Side-chain substitutions in an antibody against a Lentzea N-acetyltransferase

The target is an N-acetyltransferase from Lentzea, possibly a single domain of it: MGFMRITNNEAESRYEAHEDDELVGFLDYRRVGESVLLVHTESLREGRGIGSKLAEFALHDLENDKVTVTCPFVKRYLEKHPDPRVTVR

The starting antibody Fv, numbered sequentially along each chain, is: VH: QVQLVQSGAEVKKPGSSVKVSCKASGGRIRLLVISWVRQAPGQGLEWMGWIYRLLDNLNYAQKFQGRVIITADESSNTAYMELNSLKSEDTAVYYCAKAGYFSSSRGGGDWELVMDIWGQGTMVTVSS VL: DIVLTQTPLSLPVSLGDQASISCRSSQSLLNSYGDNSLHWYLQKPGQSPKLLIYKASNRYSGVPDRFSGSGSGTDFTLKISRVEAEDLGVYFCSQFNDNYTWTFGAGTKLELK

In silico complex, binder last:
């Protein structure tokens, strides 16, 4: 019934997950110079894998950028899904 | 730089099934919205369905509900469209297409999918 | 179901002519973000469709500026300022809706007189 979508909300500097018209999670980032910092993940619906989908989408969308991860959630995601091109701090 | 390469032409008997493949390069199929469109000879375009494996989205046109099965296999980086119970009117060129996300001019929240990269097409002939 | 009605179905032209193709939607295509979910494709003989215009008026990458799209709501127009031989083929309008489905217009064949 409901379809999930993930978009890059550049005005708010975050990736957003919606189910139909309802925001169900987001991944905040910050652009600093030529780098993108992934700083905070929030899932508004538990047990749906929203945070992991946000991380996977964002890391793909940013594949040609320098990415630094400070977000605890994305750090845990990377332990399970290594991505050698990102810097973890 | 995504490219979509489809399987070759097929000739089928009425009542049988066809499974057309769509192999992606320059991108992972799991992360692509793949849509299927057909075109009967001399006719217009008819949308069949789409799949997005990352988000577990799958949608079929009402006309094809119950006859079409759309899947995507990450290990082969290939999407598939299977059409069952073929009839002569199913004779057509079948296209896969990648739909891209094009953001709103206002920013954020808008999810507009536009088919921007198309495969070369697969002719399926159903002859009785 | 959103129905797209294209006119004319056939448009004979001479090279260098200006051409205009209409697409009318049975429902408004203007979304809450202020964008019209109406897109234009060209299918040249023997080829796959190619995206020309997305969201009513935005040219896709590599599309010449002689192509322009306009309109809002239910009435949309594709214009070609000076038709070239490579522009011949069938033009389709298309929409993507809130039920996450596509529909297409029946097509307009741009052909030489």
């Amino acid at each position: 019934m409901g379809f999930m979508r993930i978009t890059n909300n550049e005005a708010e500097s975050r990736y957003e997950a919606h189910e139909d018209d309802e925001l169900v999670g987001f991944l905040d980032y910050r652009r600093v110079g030529e780098s993108v910092l992934l700083v905070h993940t929030e899932s508004l619906r538990e047990g749906r894998g929203i945070g992991s989908k946000l991380a996977e989408f964002a890391l793909h969308d940013l594949e040609n950028d320098k990415v630094t991860v400070t977000c605890p959630f994305v750090k845990r995601y990377l332990e399970k899904h290594p991505d050698p091109r990102v810097t973890v701090r | 730089q995504v490219q979509l390469v489809q399987s070759g032409a097929e000739v089928k008997k009425p009542g049988s099934s066809v499974k057309v493949s769509c192999k992606a390069s320059g991108g992972r199929i799991r992360l692509l919205v793949i849509s299927w469109v057909r075109q009967a000879p001399g006719q217009g375009l008819e949308w069949m369905g789409w799949i997005y494996r990352l988000l577990d989205n799958l949608n079929y046109a009402q006309k094809f509900q119950g006859r079409v099965i759309i899947t995507a296999d990450e290990s082969s980086n290939t999407a598939y469209m299977e059409l069952n119970s073929l009839k002569s009117e199913d004779t057509a060129v079948y296209y896969c297409a990648k739909a891209g996300y094009f953001s709103s001019s206002r920013g954020g929240g808008d999810w507009e999918l536009v088919m921007d990269i198309w495969g070369q097409g697969t002719m399926v002939t159903v002859s009785s | 179901d959103i129905v797209l009605t294209q006119t004319p179905l056939s448009l004979p032209v001479s090279l260098g002519d200006q051409a205009s193709i209409s697409c009318r939607s049975s429902q408004s295509l203007l979304n809450s973000y202020g964008d019209n979910s109406l897109h234009w494709y060209l299918q040249k003989p023997g080829q796959s469709p190619k995206l020309l215009i997305y969201k009513a008026s935005n040219r896709y990458s590599g599309v010449p500026d002689r192509f322009s799209g306009s309109g809002s709501g239910t009435d949309f127009t594709l214009k070609i300022s000076r038709v070239e031989a490579e522009d011949l083929g069938v033009y389709f309008c298309s929409q993507f809706n809130d039920n996450y489905t596509w529909t297409f217009g029946a097509g307009t064949k741009l052909e030489l007189k």

All structures and effects on binding described here are a model's predictions, not measurements.

The first variant combines VH L54V and N57V, and by the model it is far less likely to bind than the starting design, which serves as the template. Both positions lie in CDR-H2. In the template, VH Leu54 rests against Glu56 and Phe57 of a target helix, and its backbone hydrogen-bonds to target Lys53. VH Asn57 lies against target Phe3 and hydrogen-bonds to the backbone of target Met4. The variant cannot be placed reliably, so the damage cannot be traced to a particular contact.

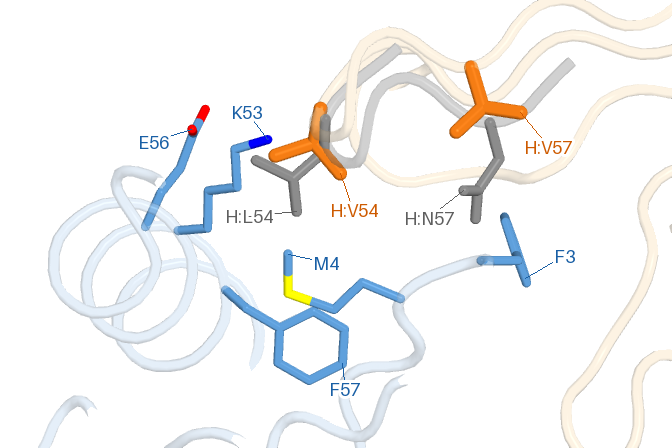
VH L54V and N57V with target Phe3, Met4, Lys53, Glu56 and Phe57; in close-ups, old side chains are gray, new ones orange and target residues blue. Dashes in these pictures mark polar contacts in a single prediction; the discussion ignores those that don't recur across predictions.

VH N57V alone also makes predicted binding far less likely, again leaving the complex uncertain. This substitution is therefore sufficient for a large loss, and the effect of L54V remains unknown. Valine has no amide to offer the backbone of target Met4, which is a plausible cause.

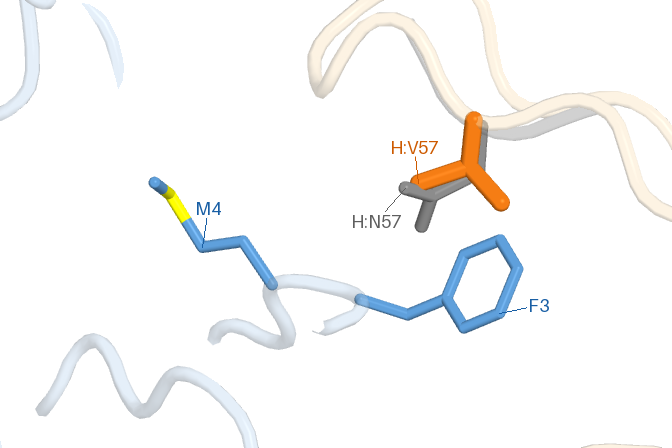
VH N57V with target Phe3 and Met4.

With VH L54N, L55F and G109N and VL N99F, the model rates binding as far less likely. In the template, VH Leu55 nestles among target Met4, Arg5, Ile6 and Lys53, between a strand and the helix. The backbone of VH Gly109 hydrogen-bonds to target Arg5, while VL Asn99 has no lasting contact. Lost nonpolar surface at VH 54 or crowding at VH 55 could matter, but no dependable structure emerges and the substitutions cannot be separated.

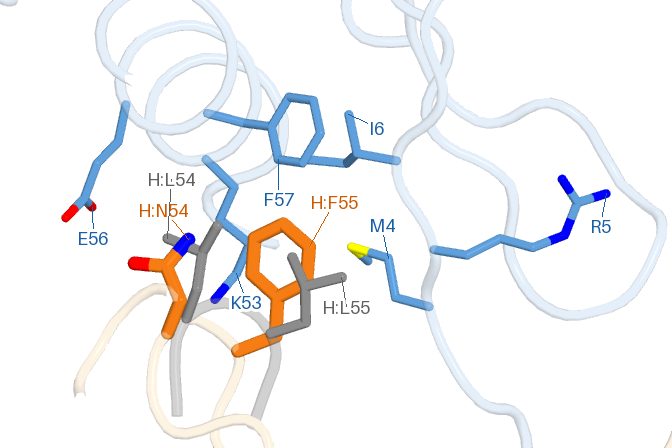
VH L55F and L54N, laid onto the earlier design's pose, with target Met4, Arg5, Ile6, Lys53, Glu56 and Phe57.

VH L31F, in CDR-H1, gives a variant that the model finds more likely to bind, and it becomes the template. Phenylalanine meets the same target residues as leucine, Glu56 and His60, and its broad, flat ring may cover this stretch of helix better. Elsewhere, VH Tyr101 and VL Tyr33 gain contacts with target Arg5. VH Arg28 loses its salt bridge to target Glu56, and VH Arg30 keeps its own but no longer lies closely against that residue.

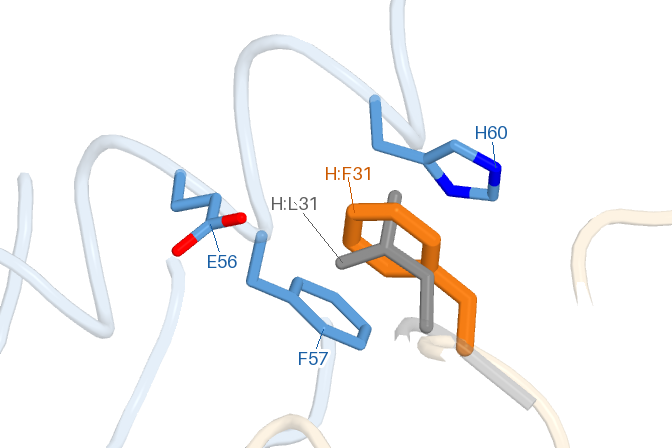
VH L31F with target Glu56, Phe57 and His60.

Binding is predicted to be far less likely after VH N57L. Leucine touches target Phe3 and Met4 but cannot make asparagine's hydrogen bond to the Met4 backbone. Some nonpolar contacts appear elsewhere, while VH Asn59 leaves target Phe3, and VH Gly109 and VL Tyr33 lose their bonds to target Arg5. Together with the valine result, this suggests that nonpolar contact cannot replace a polar partner for the edge of the target strand.

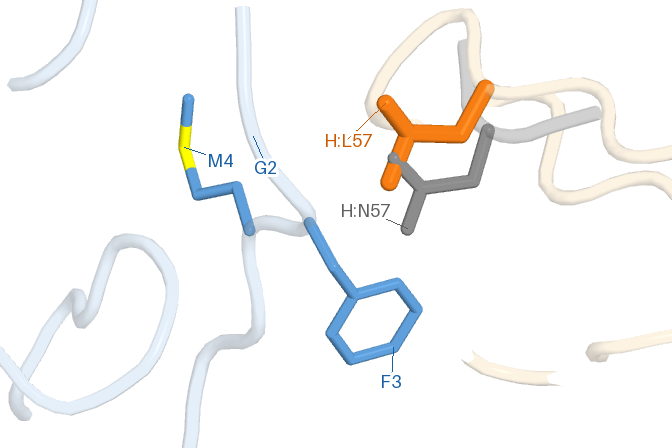
VH N57L with target Gly2, Phe3 and Met4.

A variant carrying VH F31Y and L55K is far less likely to bind, by the model, and has no well-defined position on the target. Tyrosine adds a hydroxyl to the ring beside target Glu56 and His60. Lysine brings a positive charge to a site flanked by target Arg5 and Lys53. Repulsion is a reasonable suspicion, although the tyrosine may also contribute.

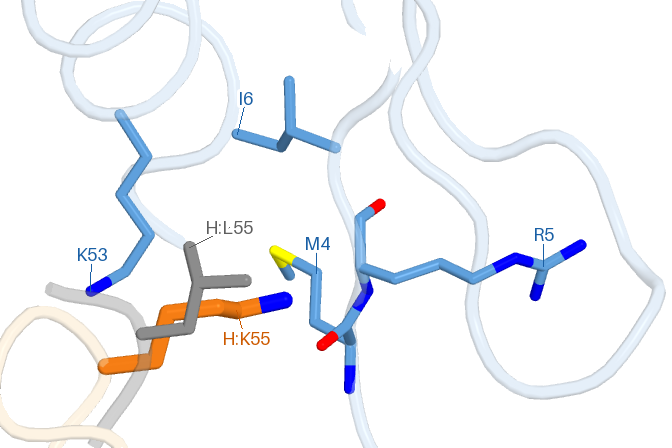
VH L55K, laid onto the earlier design's pose, with target Met4, Arg5, Ile6 and Lys53.

Pairing VH R30I with VL Y33T lowers the predicted likelihood of binding. Isoleucine only grazes target Glu56, where arginine forms a salt bridge. In CDR-L1, the short threonine loses tyrosine's hydrogen bonds to target Arg5 and Asp21. Contacts of VH Tyr101 with target Arg5 and of VL Tyr100 with target Asp20 also recede. Each substitution removes polar interactions, and either could account for the decline.

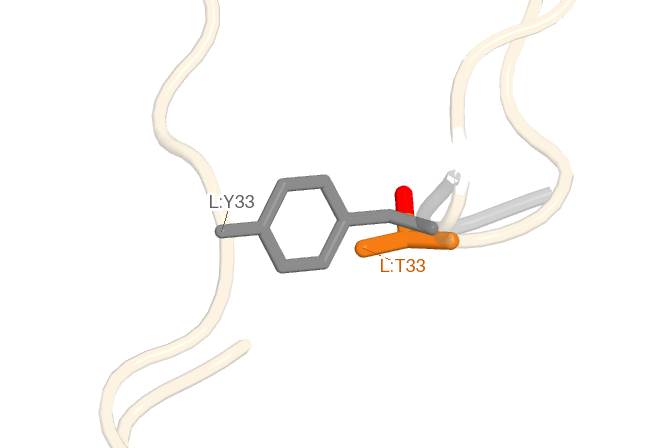
VL Y33T, with the old binder laid onto the new pose and no target residue near enough to be drawn.

For VH L55E, the model judges binding far less likely. Glutamate forms salt bridges with target Arg48 and Lys53 and still touches Met4, but it approaches the like charge of target Glu19 and gives up leucine's contacts with Arg5 and Ile6. The antibody shifts, taking VH Leu54 away from target Glu56 and Phe57 and moving VH Phe31 from target His60 to Ile6 and Phe57. The new ion pairs apparently do not repay the loss of a nonpolar fit.

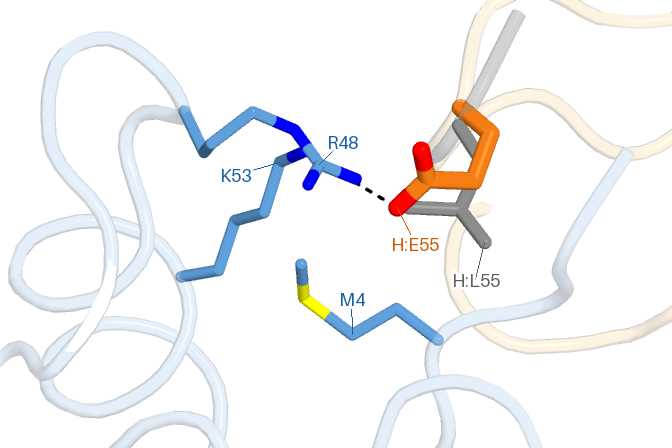
VH L55E, with the old binder laid onto the new pose, and target Met4, Arg48 and Lys53.

VH Y52F, N57V and N59R together with VL Y100N leave the antibody far less likely to bind in the model, with its placement unresolved. In the template, VH Tyr52 only brushes target Phe57, VH Asn59 adjoins target Phe3, and VL Tyr100 lies against target Phe3 and Asp20 while hydrogen-bonding to the latter. Since N57V is damaging by itself, little can be concluded about the other substitutions.

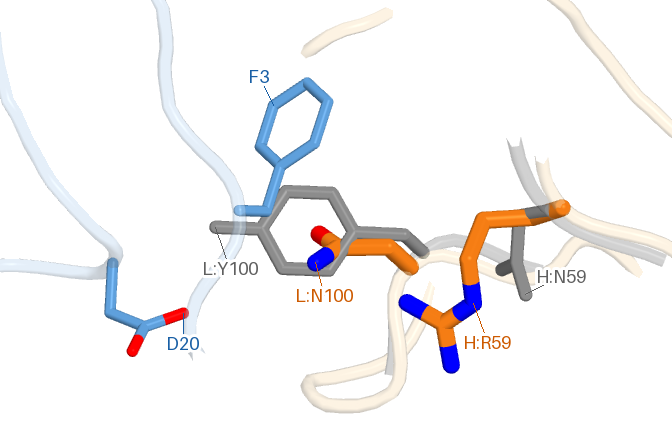
VL Y100N and VH N59R with target Phe3 and Asp20.

VH L55R is far less likely to bind than the template, according to the model, which finds no convincing arrangement for it. Arginine puts a long, charged side chain where leucine meets target Met4, Arg5, Ile6 and Lys53. Either sign of charge has now fared badly here, so the site probably favors a compact nonpolar group, despite the charged residues around it.

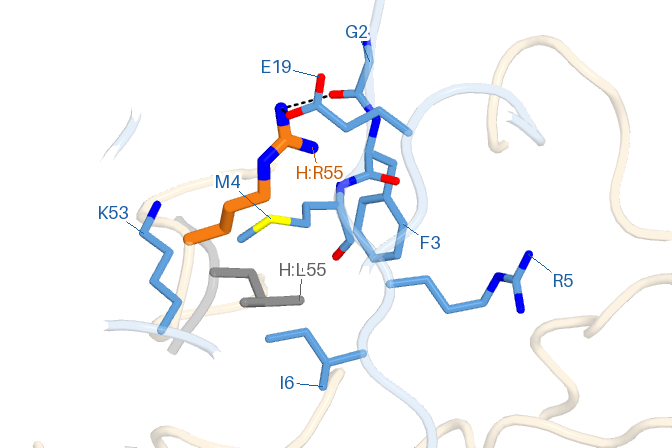
VH L55R with target Gly2, Phe3, Met4, Arg5, Ile6, Glu19 and Lys53.

The CDR-H3 substitution VH G107N leaves the predicted likelihood of binding essentially unchanged, and the template stays. Neither glycine nor asparagine makes a persistent contact with the target. The hydrogen bond from VL Tyr33 to target Arg5 disappears without evident cost, suggesting that it contributes little.

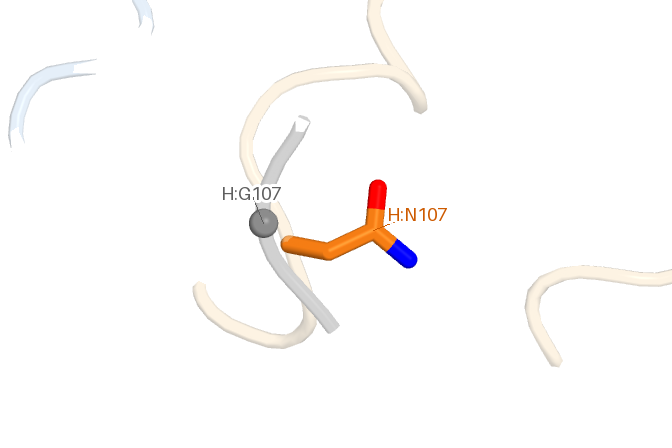
VH G107N, with no target residue near enough to be drawn.

When VH G107S is joined by VL S32K, binding becomes more likely by the model, and both substitutions enter the template. VH Ser107 has no regular target partner, and VL Tyr33 again loses its bond to target Arg5. VL Ser32 scarcely reaches Asp21 in a target loop, whereas the longer, positively charged lysine lies against it and forms a salt bridge. That pairing is the likelier explanation, though neither substitution is tested alone.

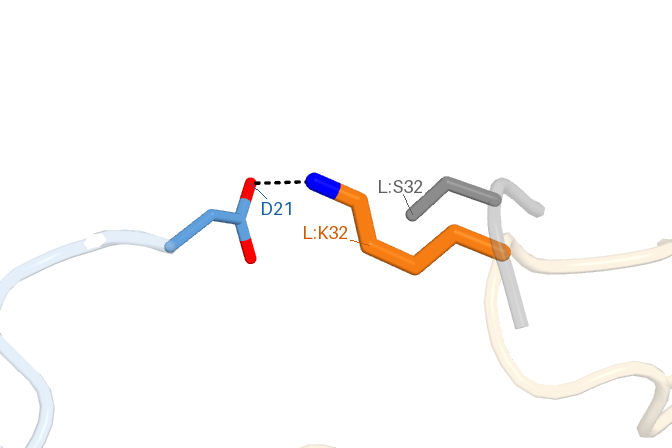
VL S32K with target Asp21.

The reversion VH F31L makes the antibody less likely to bind, as modelled. Leucine still contacts target Glu56 and His60, and VH Arg28 regains its salt bridge to Glu56, while VL Tyr100 loses a hydrogen bond to target Asp20. Phenylalanine is thus preferred in two backgrounds, consistent with a better fit of its ring against the helix.

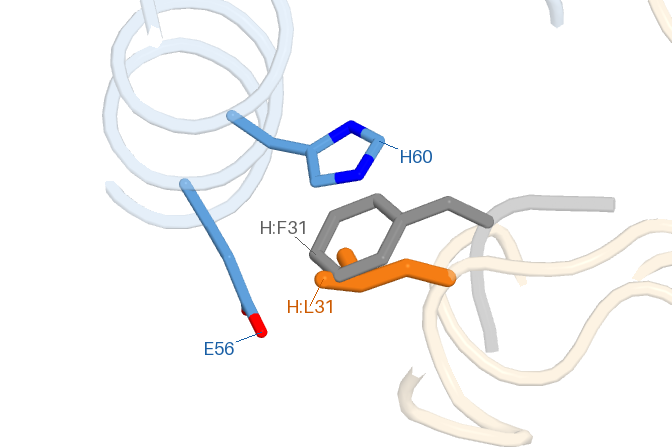
VH F31L with target Glu56 and His60.

The model considers a variant with VH N57L and G109E and VL K32V and F96V far less likely to bind, and cannot settle on a structure for it. Leucine again removes the amide that bonds to target Met4, and valine at VL 32 cannot pair with target Asp21. In the template, VH Gly109 only skims target Thr7, and VL Phe96 has no stable target contact. N57L could explain the result without the others.

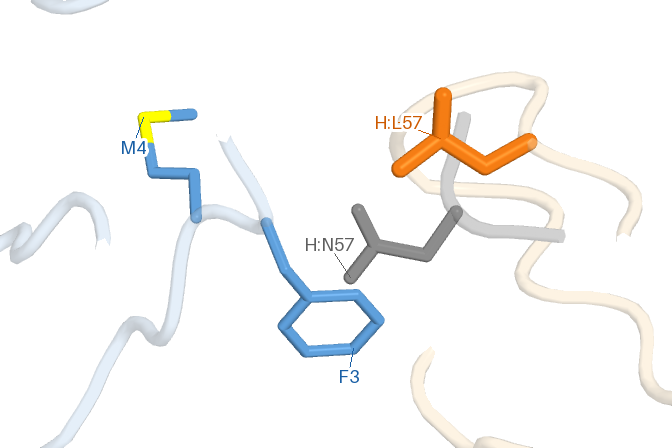
VH N57L with target Phe3 and Met4.

VH E112G makes no appreciable difference to predicted binding and is not adopted. Neither residue at this CDR-H3 position engages the target consistently, so the glutamate's charge appears dispensable.

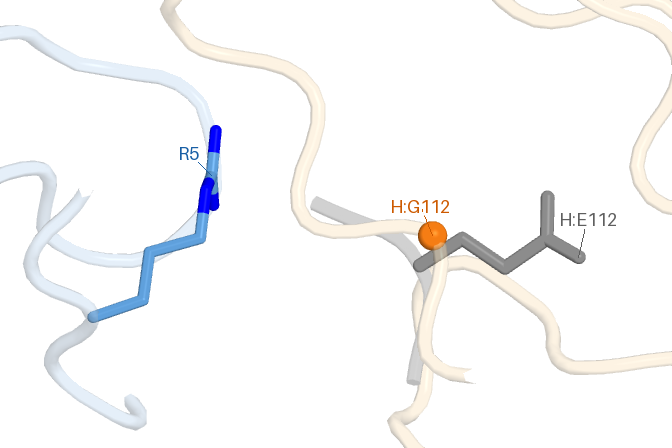
VH E112G with target Arg5.

With VH F31I, the modelled likelihood of binding falls sharply. No trustworthy structure shows what replaces the ring's contacts with target Glu56 and His60. Isoleucine is an isomer of leucine, which costs much less here, so hydrophobicity alone is not enough. Its branch next to the backbone may fit poorly against the helix or disturb CDR-H1.

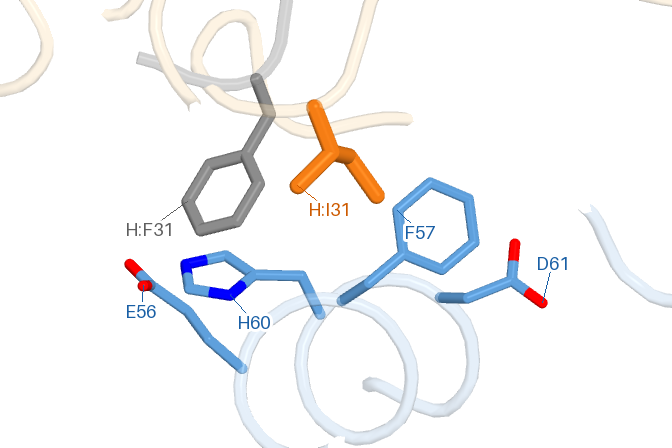
VH F31I with target Glu56, Phe57, His60 and Asp61.

VH S103G is more likely to bind, by the model, and becomes the template. Neither serine nor glycine maintains a contact with the target, but nearby VH Ser105 now rests against target Glu10 and forms a backbone-to-backbone hydrogen bond with it. The benefit seems indirect: glycine permits backbone angles that other residues disfavor and may let CDR-H3 settle closer to the target.

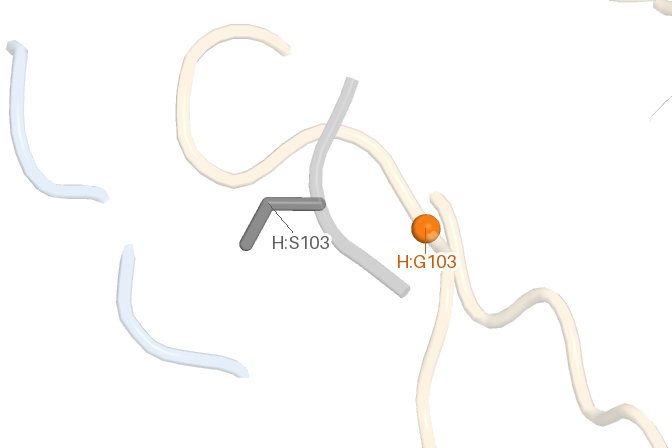
VH S103G, with the old binder laid onto the new pose and no target residue near enough to be drawn.

Combining VH L54F, N57Q, Y101D and S105P raises the predicted likelihood of binding, and all are retained. VH Phe54 spans target Ile6, Lys53, Glu56 and Phe57, though without leucine's backbone bond to Lys53. VH Gln57 touches target Phe3 and Met4 and, unlike valine or leucine, has an amide and preserves the hydrogen bond to the Met4 backbone. VH Asp101 exchanges tyrosine's contact with target Thr7 for a salt bridge to Arg5. VH Pro105 bonds through its backbone to target Thr7, in place of serine's bond to Glu10.

Around these substitutions, the backbones of VH Gly103 and Ser104 gain bonds to target Arg5, and VH Arg106 meets target Asn9. VH Leu55 loses touch with target Arg5 and Ile6, and VH Asp56 loses its salt bridge to target Lys53. The gain belongs to the set, since no substitution is isolated.

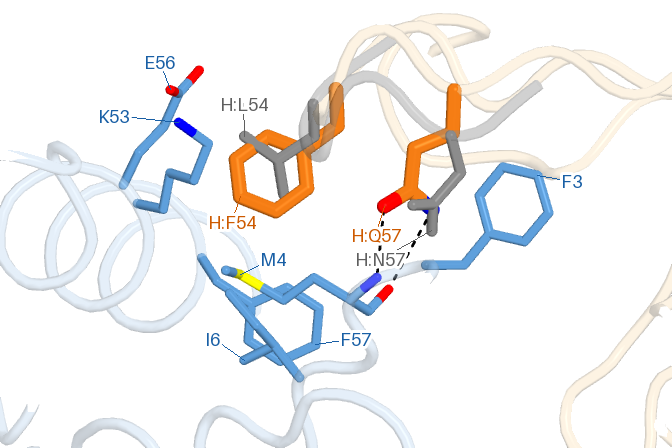
VH L54F and N57Q with target Phe3, Met4, Ile6, Lys53, Glu56 and Phe57.

This variant is the best overall. The model is confident of its interface and finds it far more likely to bind than the starting design. It carries VH L31F, L54F, N57Q, Y101D, S103G, S105P and G107S, together with VL S32K.

Its sequence is: VH: QVQLVQSGAEVKKPGSSVKVSCKASGGRIRFLVISWVRQAPGQGLEWMGWIYRFLDQLNYAQKFQGRVIITADESSNTAYMELNSLKSEDTAVYYCAKAGDFGSPRSGGDWELVMDIWGQGTMVTVSS VL: DIVLTQTPLSLPVSLGDQASISCRSSQSLLNKYGDNSLHWYLQKPGQSPKLLIYKASNRYSGVPDRFSGSGSGTDFTLKISRVEAEDLGVYFCSQFNDNYTWTFGAGTKLELK

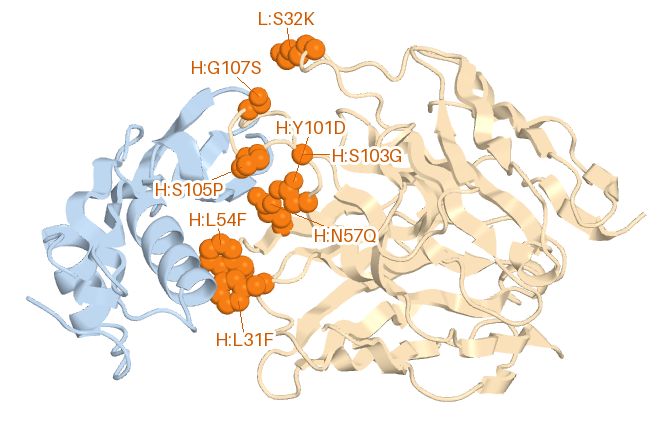
The final complex, with the target pale blue, the binder pale orange and side chains that differ from the start shown as orange spheres.

Against the target helix bearing Lys53, Glu56, Phe57 and His60, the predictions favor broad nonpolar side chains: phenylalanine at VH 31, and leucine or, in the best combination, phenylalanine at VH 54. Along the neighboring strand, they favor leucine at VH 55 and an amide at VH 57 that can hydrogen-bond to the backbone of target Met4. Target Phe3 is covered by VH Trp50, Asn59 and Trp111 and VL Tyr100.

The preferred design also complements the target's charges. VH Asp101 and much of the CDR-H3 backbone engage target Arg5, in a loop that benefits from glycine at VH 103. VH Arg30 pairs with target Glu56, VL Lys32 and Tyr33 with target Asp21, and VL Tyr100 with target Asp20, although these interactions are not tested singly. The predictions argue most clearly against aliphatic side chains at VH 57, charge of either sign at VH 55, and isoleucine at VH 31.